# Study Guide: A Two-Helix Binder on the Envelope Stress Induced Periplasmic Protein of Legionella

Target, envelope stress induced periplasmic protein: MYKKFLWMAALVCSMVLSQSSFSDSWGCGEGLKSMLQSLKLDDEQKAKIKPMLDQQQASMKDFGTQMSVLDAQIEQQINATKFDQSALDELIDKKAKLIGSMIKTKIMTKMQIYSVLSADQKTELQNMMKKLEDKIAAQFKMCHQND

Starting design, a 75-residue minibinder: SSSSSSELASQFFQMALDYLQEATEELEEMMEEEEEGDLDGEEEEEMEDEISLLIINILLQADELFDMYEALLAQ

Backbone model:
Amino acid sequence: MYKKFLWMAALVCSMVLSQSSFSDSWGCGEGLKSMLQSLKLDDEQKAKIKPMLDQQQASMKDFGTQMSVLDAQIEQQINATKFDQSALDELIDKKAKLIGSMIKTKIMTKMQIYSVLSADQKTELQNMMKKLEDKIAAQFKMCHQND
Amino acid sequence: SSSSSSELASQFFQMALDYLQEATEELEEMMEEEEEGDLDGEEEEEMEDEISLLIINILLQADELFDMYEALLAQ
Repeated sequence: MYKKFLWMAALVCSMVLSQSSFSDSWGCGEGLKSMLQSLKLDDEQKAKIKPMLDQQQASMKDFGTQMSVLDAQIEQQINATKFDQSALDELIDKKAKLIGSMIKTKIMTKMQIYSVLSADQKTELQNMMKKLEDKIAAQFKMCHQND
Repeated sequence: SSSSSSELASQFFQMALDYLQEATEELEEMMEEEEEGDLDGEEEEEMEDEISLLIINILLQADELFDMYEALLAQ
């Protein structure tokens, strides 16, 4: 339970620090910036990728909103005085379909971005994604000692 | 009255989305400045490097945020 919550906190810390040019210092502050490399995107690549980022962000906000509503509705059914199995089953089905849509959007967006990149750029981006995952896991361990 | 781990995860997810939105807005501003500006070759190369780095930053953070939110919701 706390592992995934702390993982989210580590991600937020990494995102905050990577948006600043001063975040190269050691400790919890050393995040994404030290491992970034420019892909040297040309003007056509930048123009194609920008709308893909905009669409991805809009989709993420929409998924978060829909999931919050569904989770609240499920909680109402759990706390209801009269249990309605049919209503709960419909809500669970909607939640499962929404999770599936999120996975599809993630995969399709990644495929769209890869289709704009050269083979060398794609390989480098994949390397940076792996490094980010490893760094976030390491920073989480370093910053969150056991009580 | 006490927060659940799901509520805290949602709060962190929204904070991360807000940062991602701010980065995307900065990217748009930088792309407009590059298109509008009368830059020499060295200044243009530096601006293109900054834009490319910001794009990569946004891509990496969005991908990780998707992965973490997916994993959280599967709980």

The structures and binding effects described here are all computed predictions; none has been measured.

## Acidic and hydrophobic positions along both helices

Q: Does binding survive E48L/E64A intact?

A: No, it is predicted to weaken greatly against the template, which here is the starting design. Both residues sit on binder helix 2. Glu48 lies near target Asp43, a like charge. Glu64 lies near target Glu133, also a like charge, but packs against target Leu11, Leu132 and Ile136. The variant has no reliable predicted placement, so its new contacts cannot be read. Alanine's shorter side chain may give up packing, but the two changes cannot be separated. The template stays.

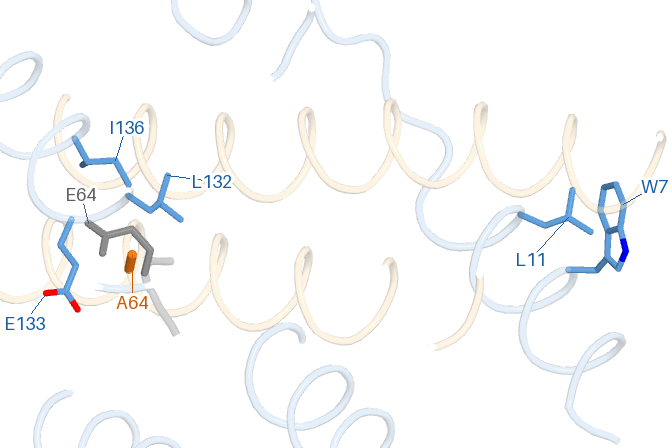
Close-up of E64A, with the old side chain gray, the new one orange, and target Trp7, Leu11, Leu132, Glu133 and Ile136 blue. Throughout, dashed lines are the polar contacts of just the one model drawn; the discussion ignores those that don't recur across predictions.

Q: What is the binding outcome of L20K/L65S?

A: A large predicted reduction. In the template, Leu20 on helix 1 packs on target Met15, and Leu65 on helix 2 packs on target Leu11 and Met60. The model finds no dependable pose for the variant. A likely reason is that a charged lysine and a small polar serine suit these greasy neighbors poorly, though the share of each change is unknown. The template is unchanged.

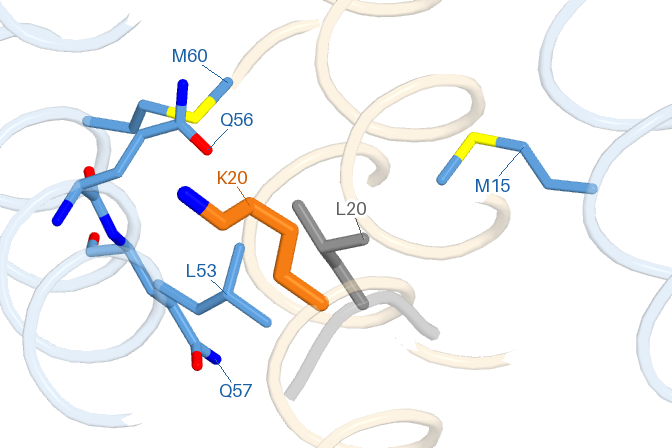
Close-up of L20K, laid onto the earlier design's pose, with target Met15, Leu53, Gln56, Gln57 and Met60.

Q: Is the L8I/I55L variant worth pursuing for binding?

A: No, it is predicted to bind far worse. Leu8, on helix 1, packs on target Phe5; Ile55, on helix 2, packs on target Leu41 and Lys46. Both changes keep a hydrophobic side chain of the same size and alter only its branching. Shape may therefore matter at one or both positions, but no trustworthy pose emerges to show where. The template stays as it was.

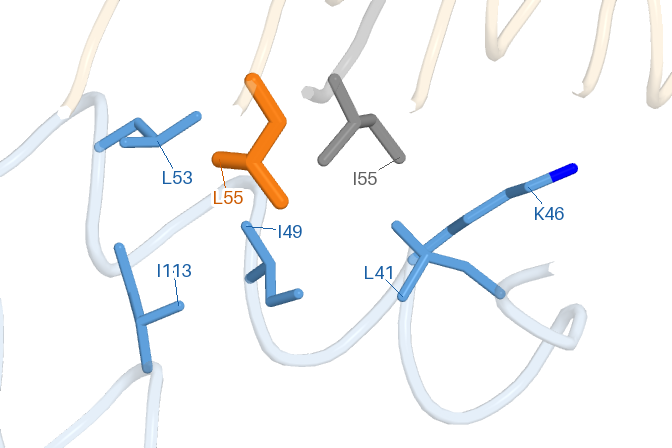
Close-up of I55L, with target Leu41, Lys46, Ile49, Leu53 and Ile113.

Q: Does binding survive D63N intact?

A: No, the predicted loss is large. Asp63 on helix 2 forms a salt bridge with target Lys110 and packs on target Met129, despite having target Glu133, a like charge, close by. Asparagine is nearly the same size but neutral, so losing the attraction to lysine is the probable cause. The variant's own pose is too uncertain to confirm it. The template is kept.

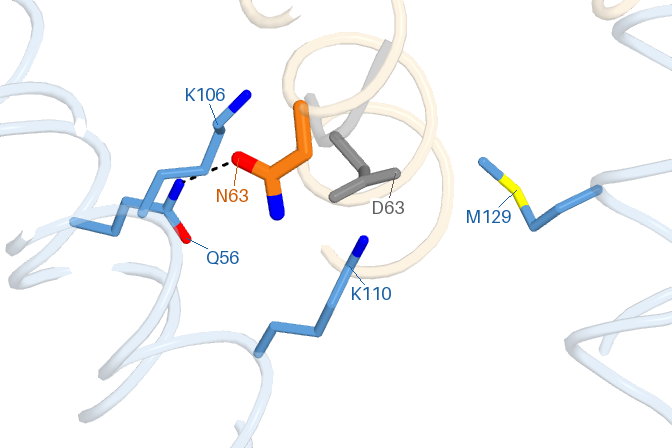
Close-up of D63N, with target Gln56, Lys106, Lys110 and Met129.

## The polar stretch near Gln57 and the Leu41 loop

Q: What is the binding outcome of T24N?

A: No meaningful shift is predicted. Thr24 on helix 1 hydrogen-bonds to target Gln57, and Asn24 does the same. Both side chains are polar, which probably explains the tie. Binder Ser6 also gains a hydrogen bond to target Asp71, without a visible benefit overall. The template still carries Thr24.

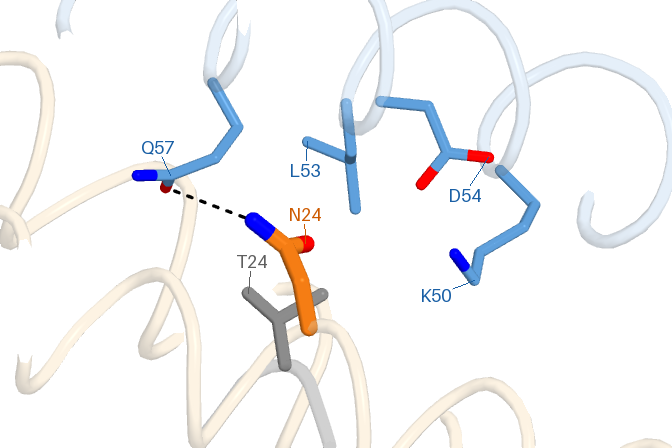
Close-up of T24N, with target Lys50, Leu53, Asp54 and Gln57.

Q: Is the I55Y variant worth pursuing for binding?

A: No, it is expected to bind far worse. This change tests position 55 alone. Isoleucine packs on target Leu41 and Lys46, whereas tyrosine is much bulkier and carries a polar hydroxyl. It probably does not fit the space isoleucine fills, although the variant's placement stays unresolved. The template keeps Ile55.

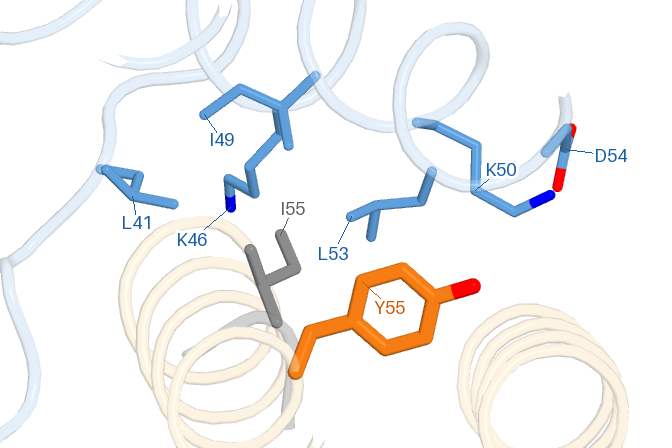
Close-up of I55Y, laid onto the earlier design's pose, with target Leu41, Lys46, Ile49, Lys50, Leu53 and Asp54.

Q: Does binding survive A62Q intact?

A: Yes, and it is predicted to improve greatly. Ala62 on helix 2 makes only slight contact with target Gln56 and Met60. Gln62 hydrogen-bonds to the side chains of target Gln56 and Gln57 and to the backbone of target Leu53, and it packs on Gln57 and Met60. A longer, polar side chain likely suits this glutamine-rich patch. Elsewhere, binder Asp18 gains a salt bridge with target Lys61. This variant becomes the template.

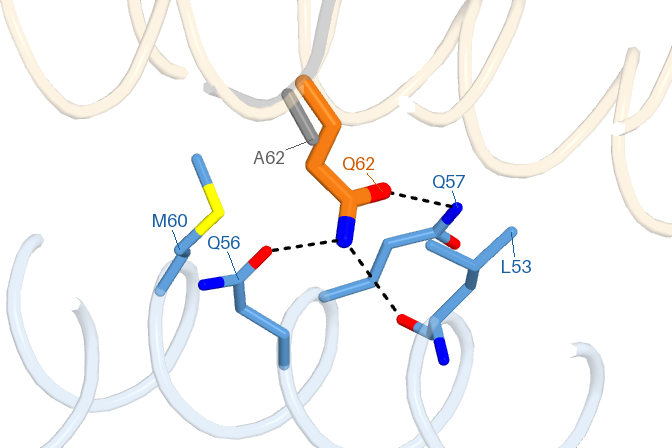
Close-up of A62Q, with target Leu53, Gln56, Gln57 and Met60.

## The start of helix 1 and the start of helix 2

Q: What is the binding outcome of S6Q?

A: A large predicted reduction. Ser6, near the start of helix 1, has only a glancing contact with target Asp71. Glutamine is longer and still polar, and the variant yields no settled pose. The contacts do not explain so large a drop. The template keeps Ser6.

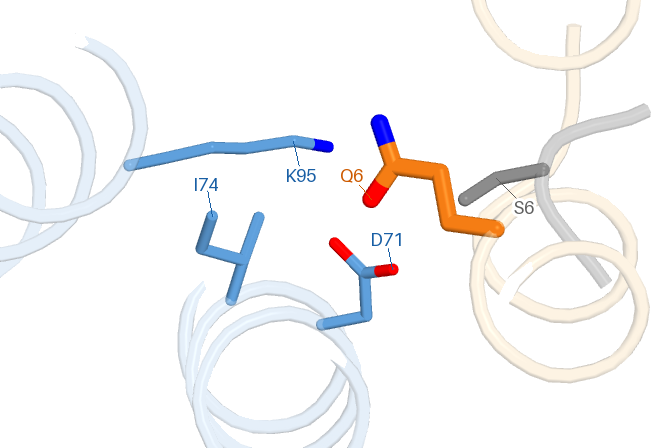
Close-up of S6Q, with target Asp71, Ile74 and Lys95.

Q: Is the S6N/S52D/I55V variant worth pursuing for binding?

A: No, it is predicted to bind far worse. Asn6 has no lasting target contact. On helix 2, Asp52 gives up Ser52's hydrogen bond to the backbone of target Leu41 but gains others, to target Ser38 and to the backbone of target Lys40. Val55 still packs on target Leu41 but loses Lys46, plausibly because valine is smaller than isoleucine. Binder Asp18 and Gln21 also lose their contacts with target Lys61. The three changes cannot be ranked by blame, and the template stands.

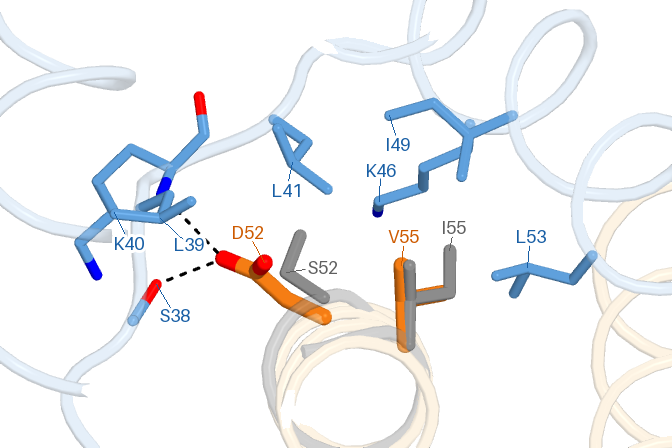
Close-up of S52D and I55V, with target Ser38, Leu39, Lys40, Leu41, Lys46, Ile49 and Leu53.

Q: Does binding survive L54A intact?

A: Yes, intact as far as the prediction shows, with no real gain or loss. Leu54 on helix 2 only grazes target Phe22, and Ala54 has no steady contact at all. Trimming a side chain that contributes so little would be expected to cost little. The template retains Leu54.

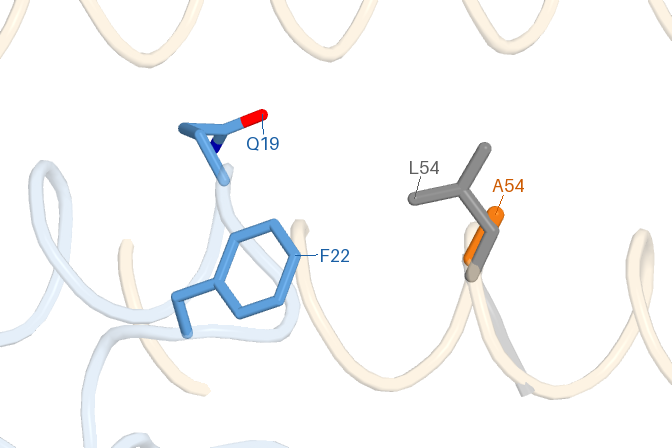
Close-up of L54A, with target Gln19 and Phe22.

## The middle of both helices, around Met60

Q: What is the binding outcome of F13Y/Q61E/Q62S?

A: A large predicted reduction. Phe13 on helix 1 packs on target Met60 and Gly64. On helix 2, Gln61 packs on target Leu11 and Met15, while Gln62 holds its hydrogen bonds to target Leu53, Gln56 and Gln57. Serine is probably too short to replace all that Gln62 does, but no firm pose is available and the three changes are entangled. The template is retained.

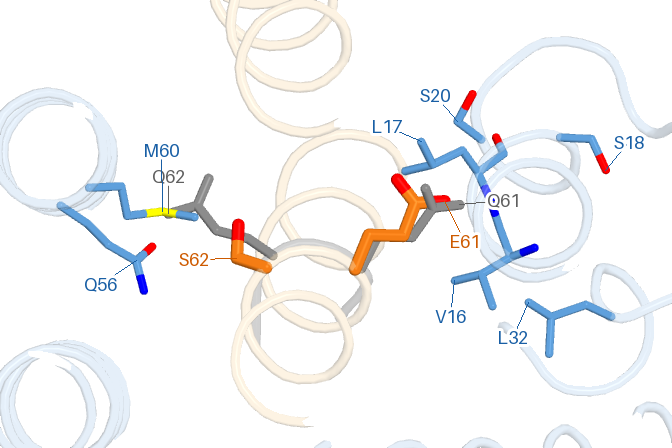
Close-up of Q61E and Q62S, with target Val16, Leu17, Ser18, Ser20, Leu32, Gln56 and Met60.

Q: Is the F66K variant worth pursuing for binding?

A: No, it is predicted to bind far worse. Phe66 on helix 2 packs on target Gln56, Met60, Phe63, Met102 and Lys106. Lysine brings a positive charge to a largely hydrophobic site that also contains a positive target lysine, a likely mismatch. The variant's position on the target is not resolved. The template keeps Phe66.

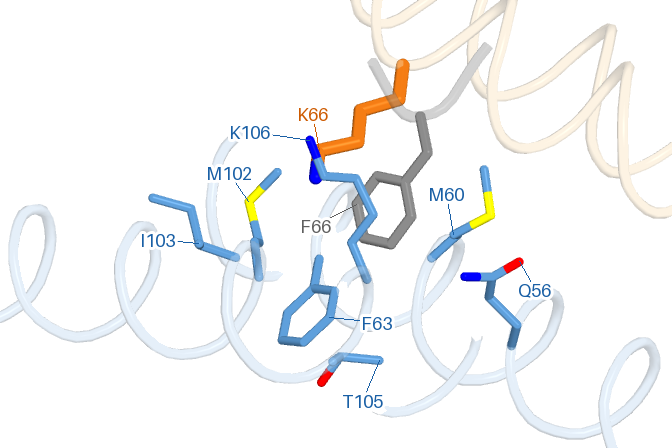
Close-up of F66K, laid onto the earlier design's pose, with target Gln56, Met60, Phe63, Met102, Ile103, Thr105 and Lys106.

Q: Does binding survive A9M/A16W/L17D intact?

A: No, it is predicted to weaken greatly. All three positions are on helix 1. Ala9 lightly touches target Phe5 and Met8, Ala16 lightly touches target Val12 and Met15, and Leu17 packs on target Met60 and Lys61. The variant brings two much larger side chains and one new negative charge. Crowding is a reasonable suspicion, but with no clear pose and three changes at once it remains only that. The template does not change.

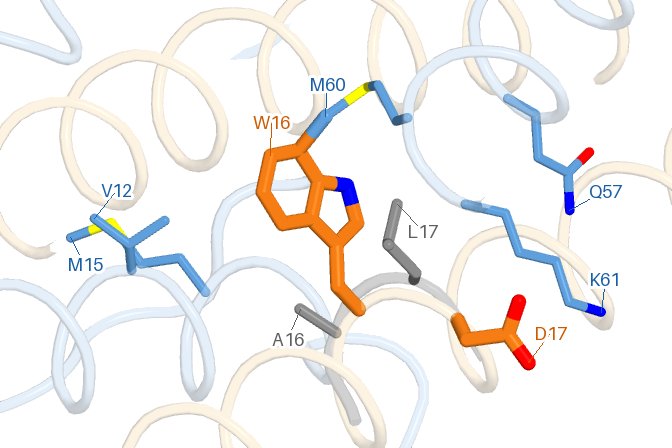
Close-up of A16W and L17D, with target Val12, Met15, Gln57, Met60 and Lys61.

Q: What is the binding outcome of F13Y/E64M/F66L?

A: A plain predicted improvement. Tyr13 keeps the packing on target Met60 and Gly64 and adds a hydrogen bond to the backbone of Met60. Met64 packs on target Leu132 and removes the like charge near target Glu133, though contacts with target Leu11 and Ile136 go. Leu66 keeps most of phenylalanine's contacts but loses target Phe63. Swapping an acid for a hydrophobic residue beside Glu133 may help, but the gain belongs to the set. This variant becomes the template.

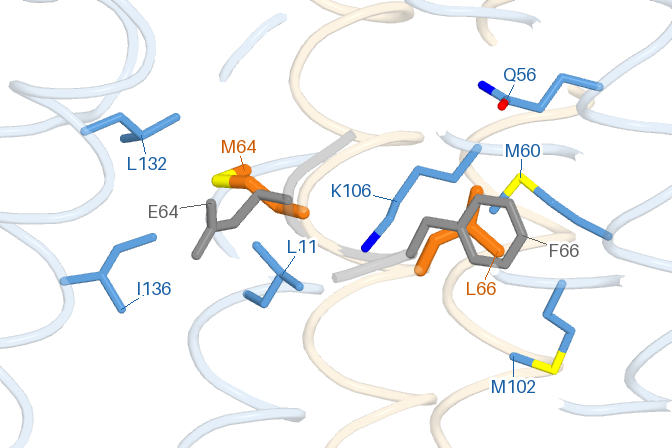
Close-up of E64M and F66L, with target Leu11, Gln56, Met60, Met102, Lys106, Leu132 and Ile136.

## From the Lys33 end to the far end of helix 2

Q: Is the L53E/E70I variant worth pursuing for binding?

A: Yes, it is predicted to bind better, by a plain margin. Leu53 on helix 2 packs on target Leu36, Gln37 and Ser38. Glu53 keeps the first two, hydrogen-bonds to Gln37 and forms a salt bridge with target Lys33. Farther along, Ile70 gives up Glu70's salt bridge with target Lys106 but packs on target Met102 as well as Ile103. Opposite charges at Lys33 offer a likely reason, though the two changes are not tested apart. This variant is the new template.

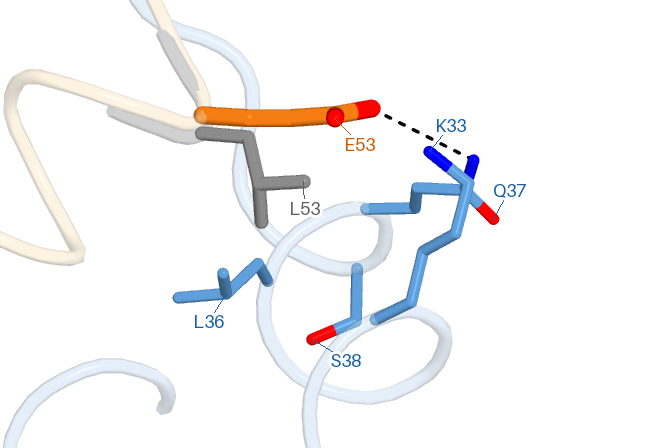
Close-up of L53E, with target Lys33, Leu36, Gln37 and Ser38.

Q: Does binding survive L20A/L27E/M64Q intact?

A: No, a large loss is predicted. On helix 1, Leu20 barely reaches target Gln57 and Met60, and Leu27 packs on target Lys50. On helix 2, Met64 packs on target Ile136. All three changes remove hydrophobic bulk or replace it with polarity, which may be the trouble. No confident arrangement shows which matters most. The template holds.

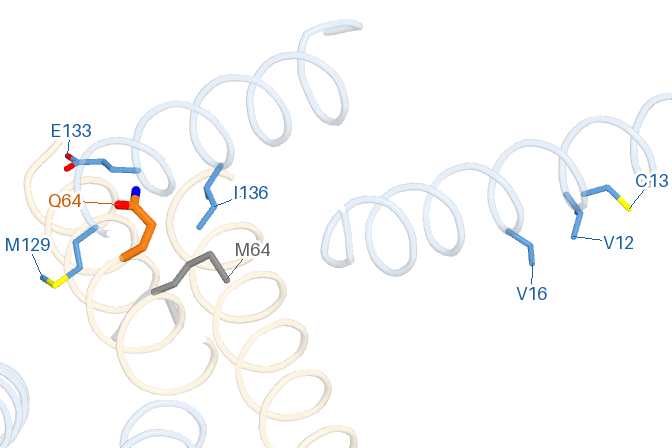
Close-up of M64Q, with target Val12, Cys13, Val16, Met129, Glu133 and Ile136.

Q: What is the binding outcome of E48L?

A: No meaningful shift is predicted. This isolates a change first seen beside E64A. Leu48 removes the like charge near target Asp43, while the hydrogen bond from the binder's own backbone at position 48 to target Lys46 remains. That bond does not depend on the side chain, which may be why little changes. The template keeps Glu48.

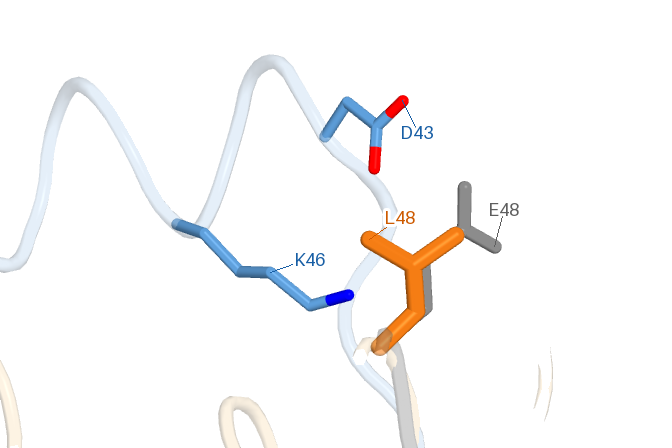
Close-up of E48L, with target Asp43 and Lys46.

Q: Is the Y13F/N57E/L66F variant worth pursuing for binding?

A: No, it is predicted to bind worse, by a plain margin. Phe13 still packs on target Met60 and Gly64 but loses the hydrogen bond to Met60's backbone. Glu57 keeps target Leu36 and adds Phe22, and Phe66 regains Phe63. More packing thus does not bring a better prediction; the missing hydrogen bond may contribute, but the changes are not separated. The template remains.

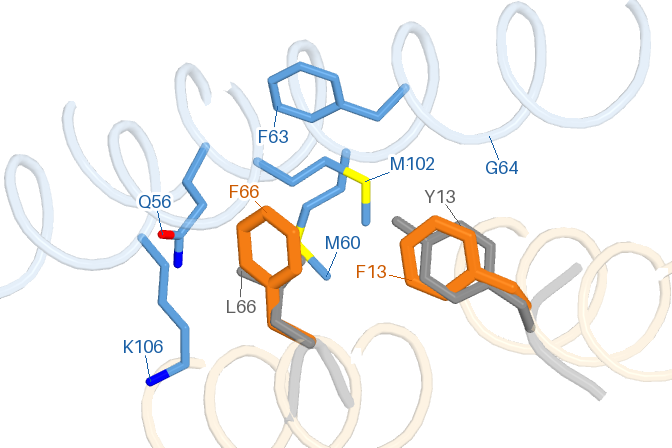
Close-up of Y13F and L66F, with target Gln56, Met60, Phe63, Gly64, Met102 and Lys106.

## The whole interface

The best design overall is the L53E/E70I variant. It differs from the starting design by F13Y, L53E, A62Q, E64M, F66L and E70I, and its predicted improvement over that start is large.

Final design: SSSSSSELASQFYQMALDYLQEATEELEEMMEEEEEGDLDGEEEEEMEDEISELIINILLQQDMLLDMYIALLAQ

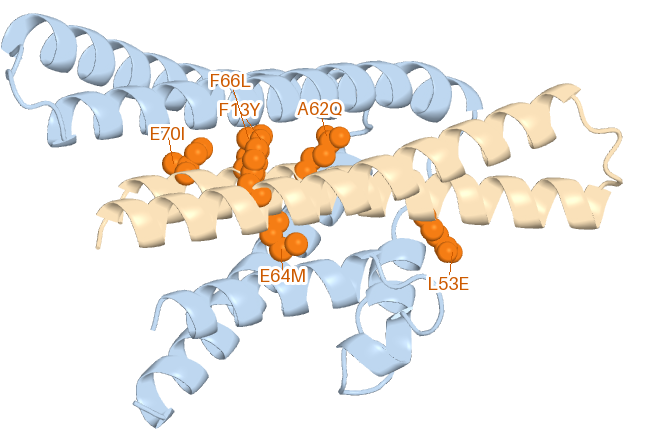
The whole final complex, target pale blue and binder pale orange, with the side chains that differ from the start as orange spheres.

## What this target wants from a binder

The predictions favor a long polar side chain at position 62, where glutamine meets target Leu53, Gln56 and Gln57. This is the clearest lesson, because A62Q is tested alone. They also favor a negative charge at position 63, facing target Lys106 and Lys110: even neutral asparagine costs a great deal.

Position 55 favors isoleucine against target Leu41, Lys46 and Ile49. Tyrosine fails there alone, and leucine and valine appear only in losing combinations. Position 66 needs a hydrophobic side chain, not lysine. Leucine appears in a winning set and the return to phenylalanine in a losing one, so a preference between them is tentative.

Other preferences rest on combined changes: tyrosine at 13, methionine at 64 near target Glu133, glutamate at 53 near target Lys33, and isoleucine at 70 beside target Met102 and Ile103. Tyrosine at 13 also appears in one losing set, so it is no guarantee.

Positions 24, 48 and 54 tolerate the single changes tried. What the predictions advise against is neutralizing Asp63, putting lysine at 66, forcing bulk into position 55, and replacing Ser6 with glutamine, a costly change that the contacts leave unexplained.